The target is a bacterial PDZ domain-containing protein.

Target sequence: MRTRLMTLLMLLPLPAVAGGGSASSLQWQQGEARLALHSTEGQIQVEAARPEGRFGVRRGDRILRVDDTPVYQIDHLSRALIDSPAARAYLLLRRERRLVSVAVDVDAWRQALDAPPPPPPPPPPPPPRP

Starting antibody Fv, with heavy (HC) and light (LC) chains each numbered sequentially: VH: EVQLVQSGAEVKKPGESLKISCKGSGYTFTEYHIGWVRQMPGKGLEWMGYIVPENNFARYSEKFKVQVTISADKSISTAYLQWSSLKASDTAMYYCARTGTSPIGPPYFDVWGQGTLVTVSS VL: DIVMTQTPLSLSVTPGQPASISCRSSQSVLLYEGNNYLHWYLQKPGQSPQLLIYEASNRFSGVPDRFSGSGSGTDFTLKISRVEAEDVGVYYCMQSTKHPYTFGQGTKVEIK

Modelled complex:
Amino acid sequence: MRTRLMTLLMLLPLPAVAGGGSASSLQWQQGEARLALHSTEGQIQVEAARPEGRFGVRRGDRILRVDDTPVYQIDHLSRALIDSPAARAYLLLRRERRLVSVAVDVDAWRQALDAPPPPPPPPPPPPPRP
Amino acid sequence: EVQLVQSGAEVKKPGESLKISCKGSGYTFTEYHIGWVRQMPGKGLEWMGYIVPENNFARYSEKFKVQVTISADKSISTAYLQWSSLKASDTAMYYCARTGTSPIGPPYFDVWGQGTLVTVSS
Amino acid sequence: DIVMTQTPLSLSVTPGQPASISCRSSQSVLLYEGNNYLHWYLQKPGQSPQLLIYEASNRFSGVPDRFSGSGSGTDFTLKISRVEAEDVGVYYCMQSTKHPYTFGQGTKVEIK
Repeated sequence: MRTRLMTLLMLLPLPAVAGGGSASSLQWQQGEARLALHSTEGQIQVEAARPEGRFGVRRGDRILRVDDTPVYQIDHLSRALIDSPAARAYLLLRRERRLVSVAVDVDAWRQALDAPPPPPPPPPPPPPRP
Repeated sequence: EVQLVQSGAEVKKPGESLKISCKGSGYTFTEYHIGWVRQMPGKGLEWMGYIVPENNFARYSEKFKVQVTISADKSISTAYLQWSSLKASDTAMYYCARTGTSPIGPPYFDVWGQGTLVTVSS
Repeated sequence: DIVMTQTPLSLSVTPGQPASISCRSSQSVLLYEGNNYLHWYLQKPGQSPQLLIYEASNRFSGVPDRFSGSGSGTDFTLKISRVEAEDVGVYYCMQSTKHPYTFGQGTKVEIK
């Protein structure tokens, strides 16, 4: 019932591009690559980031700024990264009690943040014809 | 008491190298950025860049990117600004200043060093 | 880069009289509908700058209540309700919404 149970379920193969989220969460996976973020009370926490080098962040990091602009919700990340013309952006992170800044690949983040939502469920079957 | 103490004034000739320092005390050095600000004689303030002491990540204003190197040694709570080859136009007062790093604390300079005057003359 | 323009660049004030300094930014410094990343500093003669006002209107610790900041978006004002001799110096606004951080040109305040 904890995050560990959810992690095990998320090891199943997913479509080539799977993503989407709410203002408070993002889940994205493509093959073995995975990014999961959660925002609560103005703090963005990394729940999963695999492989480590792809996104420049680790599980447990809190994302504080993009290019020195504060971010508090996942749509703030999207505004900063999806339309960026730059190849690299700088994330300010709190990693445990320490402040760390990393350069990250904008294209990798855009792919995760701008992924289409999952398709809606199929409509119920039509009633039988006379 | 939170303090930033800078190294003393320098008189140099063009072409010489220089490294000036900014030592922080009274707080956990690796929890804050240290920014560098230039003030040319009789002029206003210019942001040069900052250092993240924990991983020695430096970010520069484009104007200063190739002119200076910003670094830190977190083991002695000290940030540095250095030139490999000084020019007369580098004559200025240089300040270090601490910036907020928390999502609650916006990036403003709350503690300033006393300044280091660098004079470069032939 | 966001250009910060201060007016006036110099003013002389009779002690006890009010003073007002304007700062205008070339782009909005308002972030997320409520946060103006605009700050005010005072550099007294022979001293390093000191923070007066952060986020447009918040007085920093130890700053007298005769200093107040107001404004939003692109237009900001620092007011001194009663200027005292210790208030002389150069006042700077600074934005920290976007890299690079930029200062206004400064406003020199002196007593006449």

All structures and binding effects here are computed predictions, not experimental measurements.

## Variant 1: HC P106S

We begin with HC Pro106, which just grazes the target's Arg65. If P106S is tested, it should come out behind the starting design, our first reference. The variant has no reliable binding pose; perhaps proline's rigidity helps hold CDR-H3 in shape.

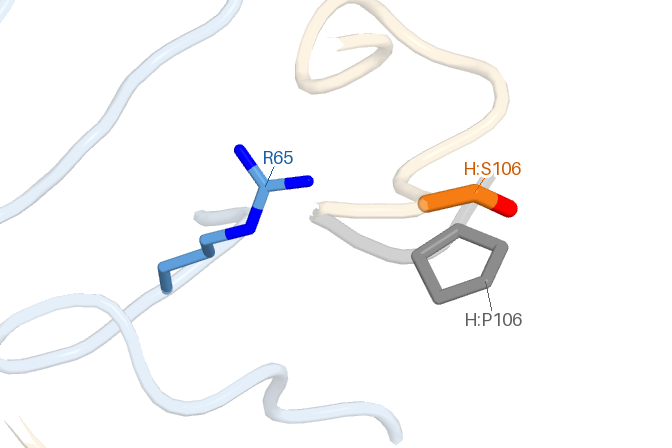
HC P106S beside target Arg65, with the old side chain gray, the new one orange and the target blue. In every panel, a dashed line is a polar contact in that particular model; the text counts only contacts that most of the models share.

## Variant 2: LC S96Y + Y101N

In CDR-L3, Ser96 brushes target Asp68, while Tyr101 rests against it. With both replaced, the predicted interaction suffers, and the pose becomes uncertain. Crowding at 96 or the missing ring at 101 could be responsible.

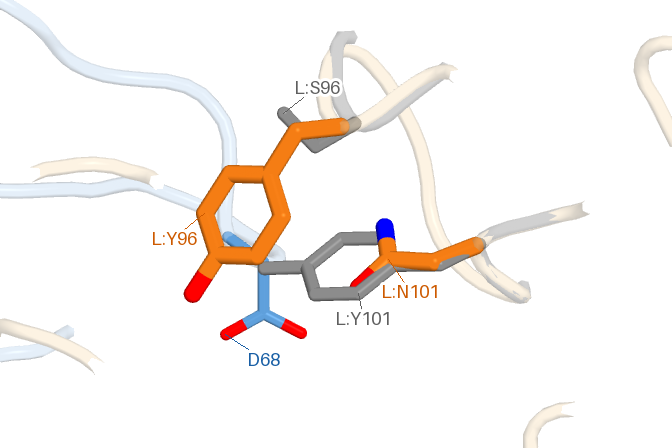
LC S96Y + Y101N near target Asp68, overlaid on the reference pose.

## Variant 3: HC F57M

Phe57, in CDR-H2, lies against target Tyr90 and Ser101. Put methionine there, and predicted affinity decreases relative to the reference. No dependable pose emerges, but a flat ring plausibly suits this surface better than a flexible chain.

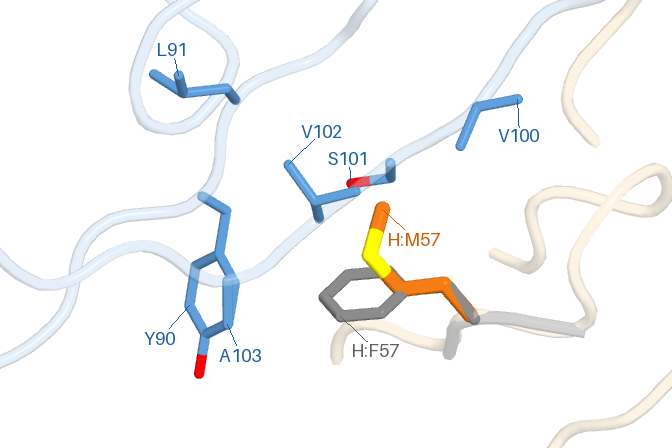
HC F57M on the reference pose, with target Tyr90, Ser101 and their neighbours.

## Variant 4: HC T101V + G105I

Back in CDR-H3, Thr101 touches target Leu99, and the Gly105 backbone hydrogen-bonds to target Arg65. If tested, this pair should finish behind the reference. Its placement is unclear. Isoleucine may strain a turn that needs glycine, though this variant cannot separate the two replacements.

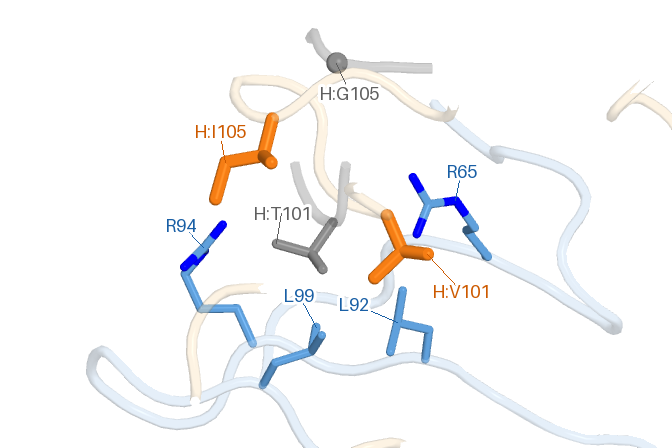
HC T101V + G105I on the reference pose, among target Arg65, Leu92, Arg94 and Leu99.

## Variant 5: HC Y50E

Tyr50 of CDR-H2 sits against target Asp68 and hydrogen-bonds to it. With glutamate, the modelled interaction weakens, leaving no convincing pose. We are probably paying both for losing the ring and for bringing negative charges together.

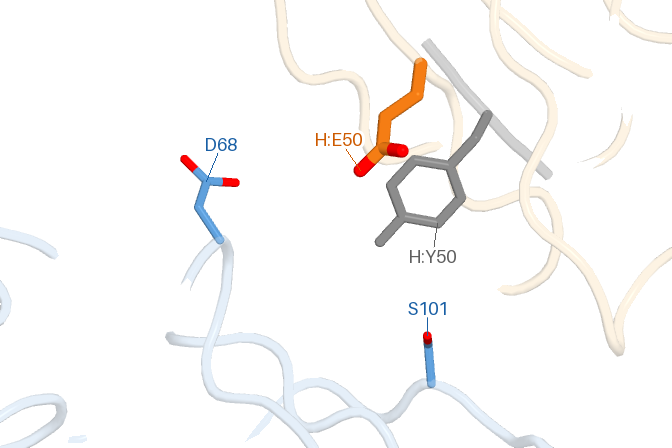
HC Y50E with target Asp68 and Ser101.

## Variant 6: HC G100W + LC H99N

HC Gly100, in CDR-H3, only skims target Arg65, as LC His99, in CDR-L3, skims target Asp67 and Asp68. Replace both, and predicted affinity rises sharply. This becomes our reference.

LC Asn99 now meets Asp68 closely and hydrogen-bonds to it. HC Trp100 has no consistent target contact, yet CDR-H1 engages further: Thr30 touches target Arg98 and bonds backbone to backbone with target Leu99, while Glu31 gains a backbone hydrogen bond to target Arg94. Tryptophan may be bracing the loops, but we cannot credit either replacement alone.

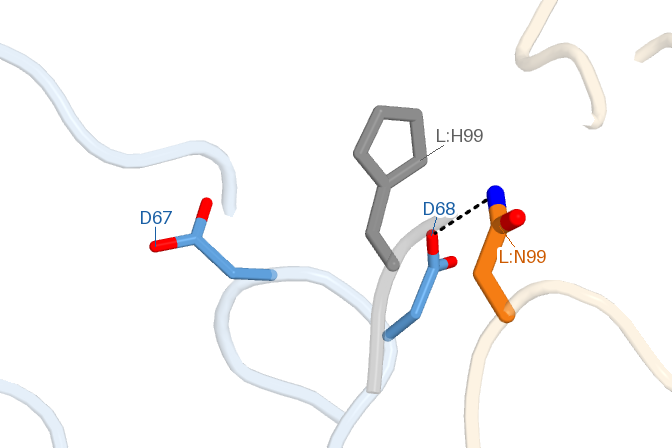
LC H99N beside target Asp67 and Asp68.

## Variant 7: LC N99S

Now take that same LC Asn99, hydrogen-bonded to target Asp68. If N99S is tested, it should come out ahead, so we carry it forward. Serine stays against Asp68, here without the hydrogen bond. The contacts do not explain the gain; a smaller residue may simply fit more easily.

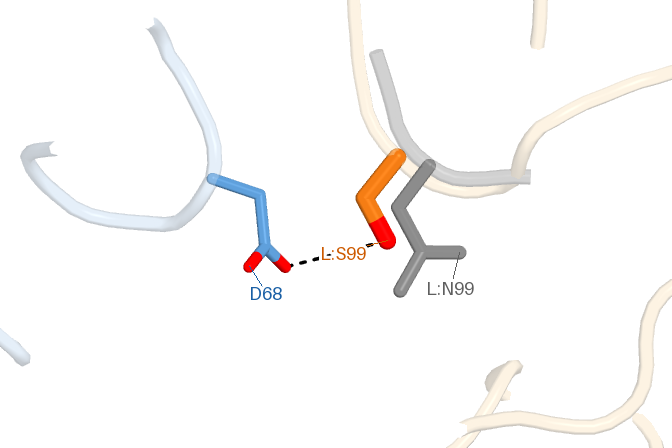
LC N99S next to target Asp68.

## Variant 8: LC Y32H

Tyr32, in CDR-L1, hydrogen-bonds to the backbone of target Pro70 and leans on target Tyr72 and His76. With histidine, the computed interaction suffers badly.

Yet histidine keeps those contacts. Elsewhere, LC Tyr101 loses a hydrogen bond to target Arg65, and HC Arg59 gains a salt bridge to target Asp67. That hardly explains so large a drop, although the smaller ring may cover the patch less well.

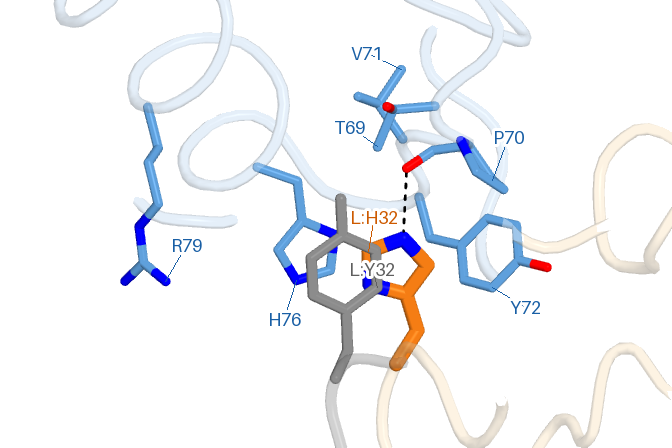
LC Y32H among target residues including Pro70, Tyr72 and His76.

## Variant 9: HC F57N + T101R

HC Phe57 still covers target Tyr90 and Ser101, while HC Thr101 touches target Leu99 and makes a backbone hydrogen bond to target Arg94. With these replacements, expected affinity falls far below the reference, and no trustworthy pose remains. Losing the ring could be costly, as could placing arginine near the target's own arginines.

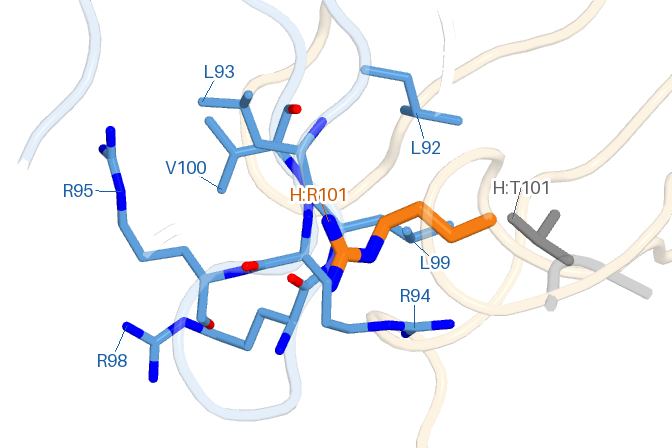
HC T101R on the reference pose, near target Leu92, Arg94, Arg98 and Leu99.

## Variant 10: HC G105R + LC Y32F

In the current reference, the HC Gly105 backbone hydrogen-bonds to target Tyr72, and LC Tyr32 to the backbone of target Pro70. Tested together, these replacements should trail far behind.

LC Phe32 contacts target Pro70, Tyr72 and His76 but lacks the bonding hydroxyl. HC Arg105 scarcely reaches target Arg65, which loses its bond to LC Tyr101. The missing hydroxyl, or bulk and charge at 105, could each contribute.

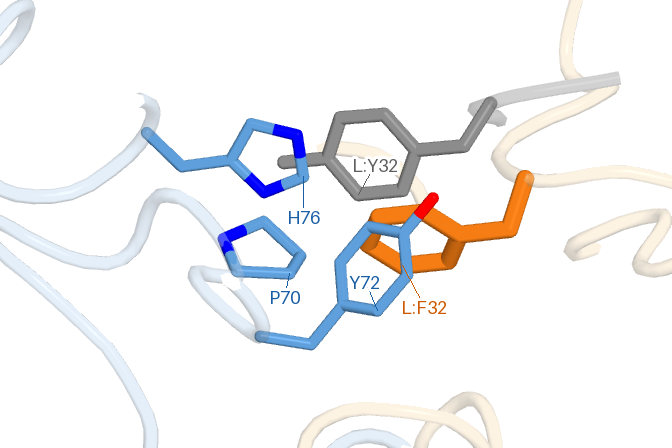
LC Y32F with target Pro70, Tyr72 and His76, the reference binder overlaid on the new pose.

## Variant 11: HC P107D

Pro107 of CDR-H3 rests against target Arg65. With aspartate there, the predicted interaction benefits, and we have a new reference.

Asp107 forms a salt bridge with Arg65, and that charge pairing is the likely reason. Arg65 also trades its hydrogen bond with LC Tyr101 for one with the HC Gly105 backbone, while HC Phe57 reaches target Val102.

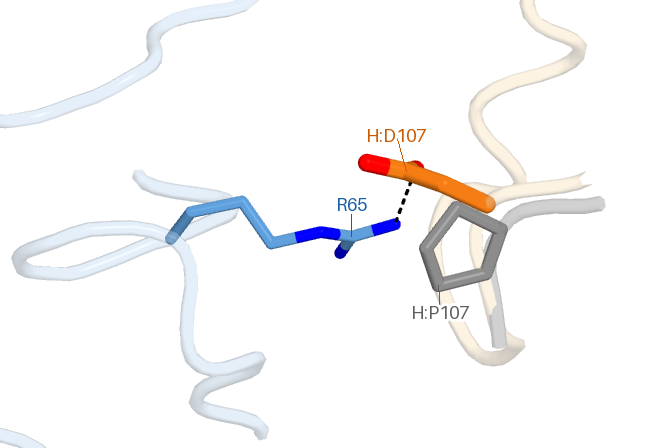
HC P107D beside target Arg65.

## Variant 12: LC T97L

Thr97, in CDR-L3, makes only glancing contact with target Asp68, Thr69 and Pro70. With leucine, predicted affinity roughly matches the reference, which we keep. Leucine is just as peripheral, which probably explains the tolerance, although HC Gly105 regains its backbone bond to target Tyr72.

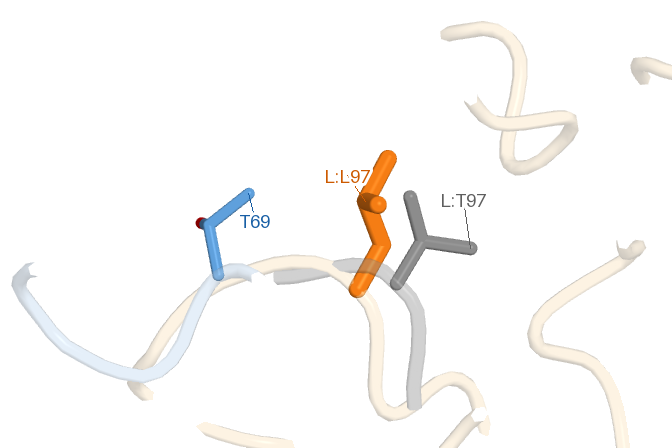
LC T97L near target Thr69.

## Variant 13: HC T101V

HC Thr101 now engages through its backbone hydrogen bond to target Arg94. If T101V is tested alone, it should come out ahead, and it becomes the reference.

Valine keeps that bond and nestles among target Leu64, Arg65, Leu92 and Leu99. HC Trp100 also settles against Arg94, and HC Pro103 against Leu64. Exchanging a hydroxyl for a methyl plausibly suits this leucine-rich patch. That points to G105I as the liability in variant 4, though the background has since changed.

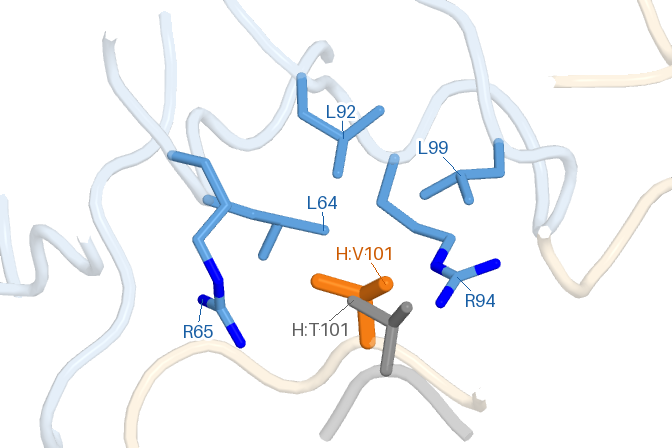
HC T101V among target Leu64, Arg65, Leu92, Arg94 and Leu99.

## Variant 14: HC H33L + LC T97L

His33, in CDR-H1, touches target Leu99, while LC Thr97 still skirts target Asp68, Thr69 and Pro70. With leucine at both, the modelled interaction is essentially unaffected, and the reference stands.

HC Leu33 contacts target Leu92 as well as Leu99, and HC Gly105 bonds to target Tyr72. However, HC Val101 and Pro103 let go of target Arg65 and Leu64 respectively, and LC Ser99 loses a hydrogen bond it has by now formed with target Asp68. Gains and losses may cancel.

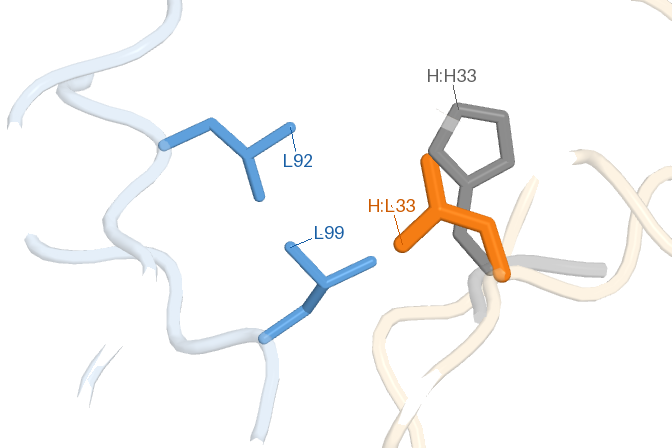
HC H33L with target Leu92 and Leu99.

## The design as a whole

Variant 13 ranks best overall, with predicted binding far better than the start. It carries HC G100W + T101V + P107D and LC H99S.

Its sequence: VH: EVQLVQSGAEVKKPGESLKISCKGSGYTFTEYHIGWVRQMPGKGLEWMGYIVPENNFARYSEKFKVQVTISADKSISTAYLQWSSLKASDTAMYYCARTWVSPIGPDYFDVWGQGTLVTVSS VL: DIVMTQTPLSLSVTPGQPASISCRSSQSVLLYEGNNYLHWYLQKPGQSPQLLIYEASNRFSGVPDRFSGSGSGTDFTLKISRVEAEDVGVYYCMQSTKSPYTFGQGTKVEIK

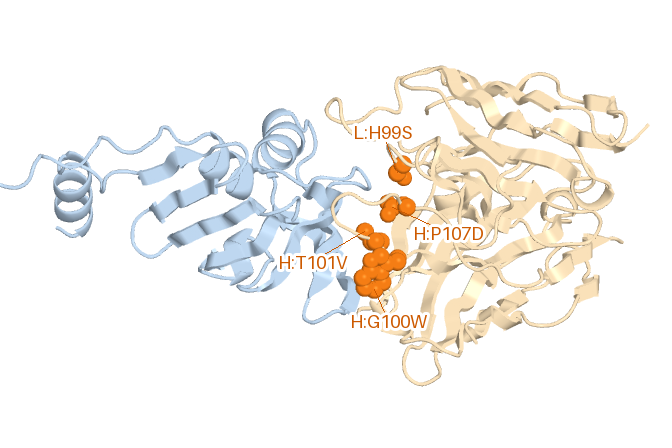
The final complex, with the target pale blue, the binder pale orange and side chains that differ from the start as orange spheres.

So what does this target want? In CDR-H3, the predictions favor a compact hydrophobic residue at 101 for the target's leucine patch, and an acid at 107 for its Arg65. Around target Asp68, they favor tyrosine at HC 50 and a small polar residue at LC 99. HC Trp100 is retained, but its own contribution is never isolated.

Aromatic rings carry the flanks: HC Phe57 against target Tyr90, and LC Tyr32 against target Tyr72 and His76, probably helped by its hydroxyl. HC Glu31, Glu54 and Arg59, never varied here, form salt bridges with target Arg97, Arg98 and Asp68 respectively.

The predictions argue against giving up those rings, replacing HC Pro106 with serine, or facing Asp68 with an acid. More tentatively, since the evidence comes from paired replacements, they also disfavor arginine at HC 101 and bulk in place of HC Gly105.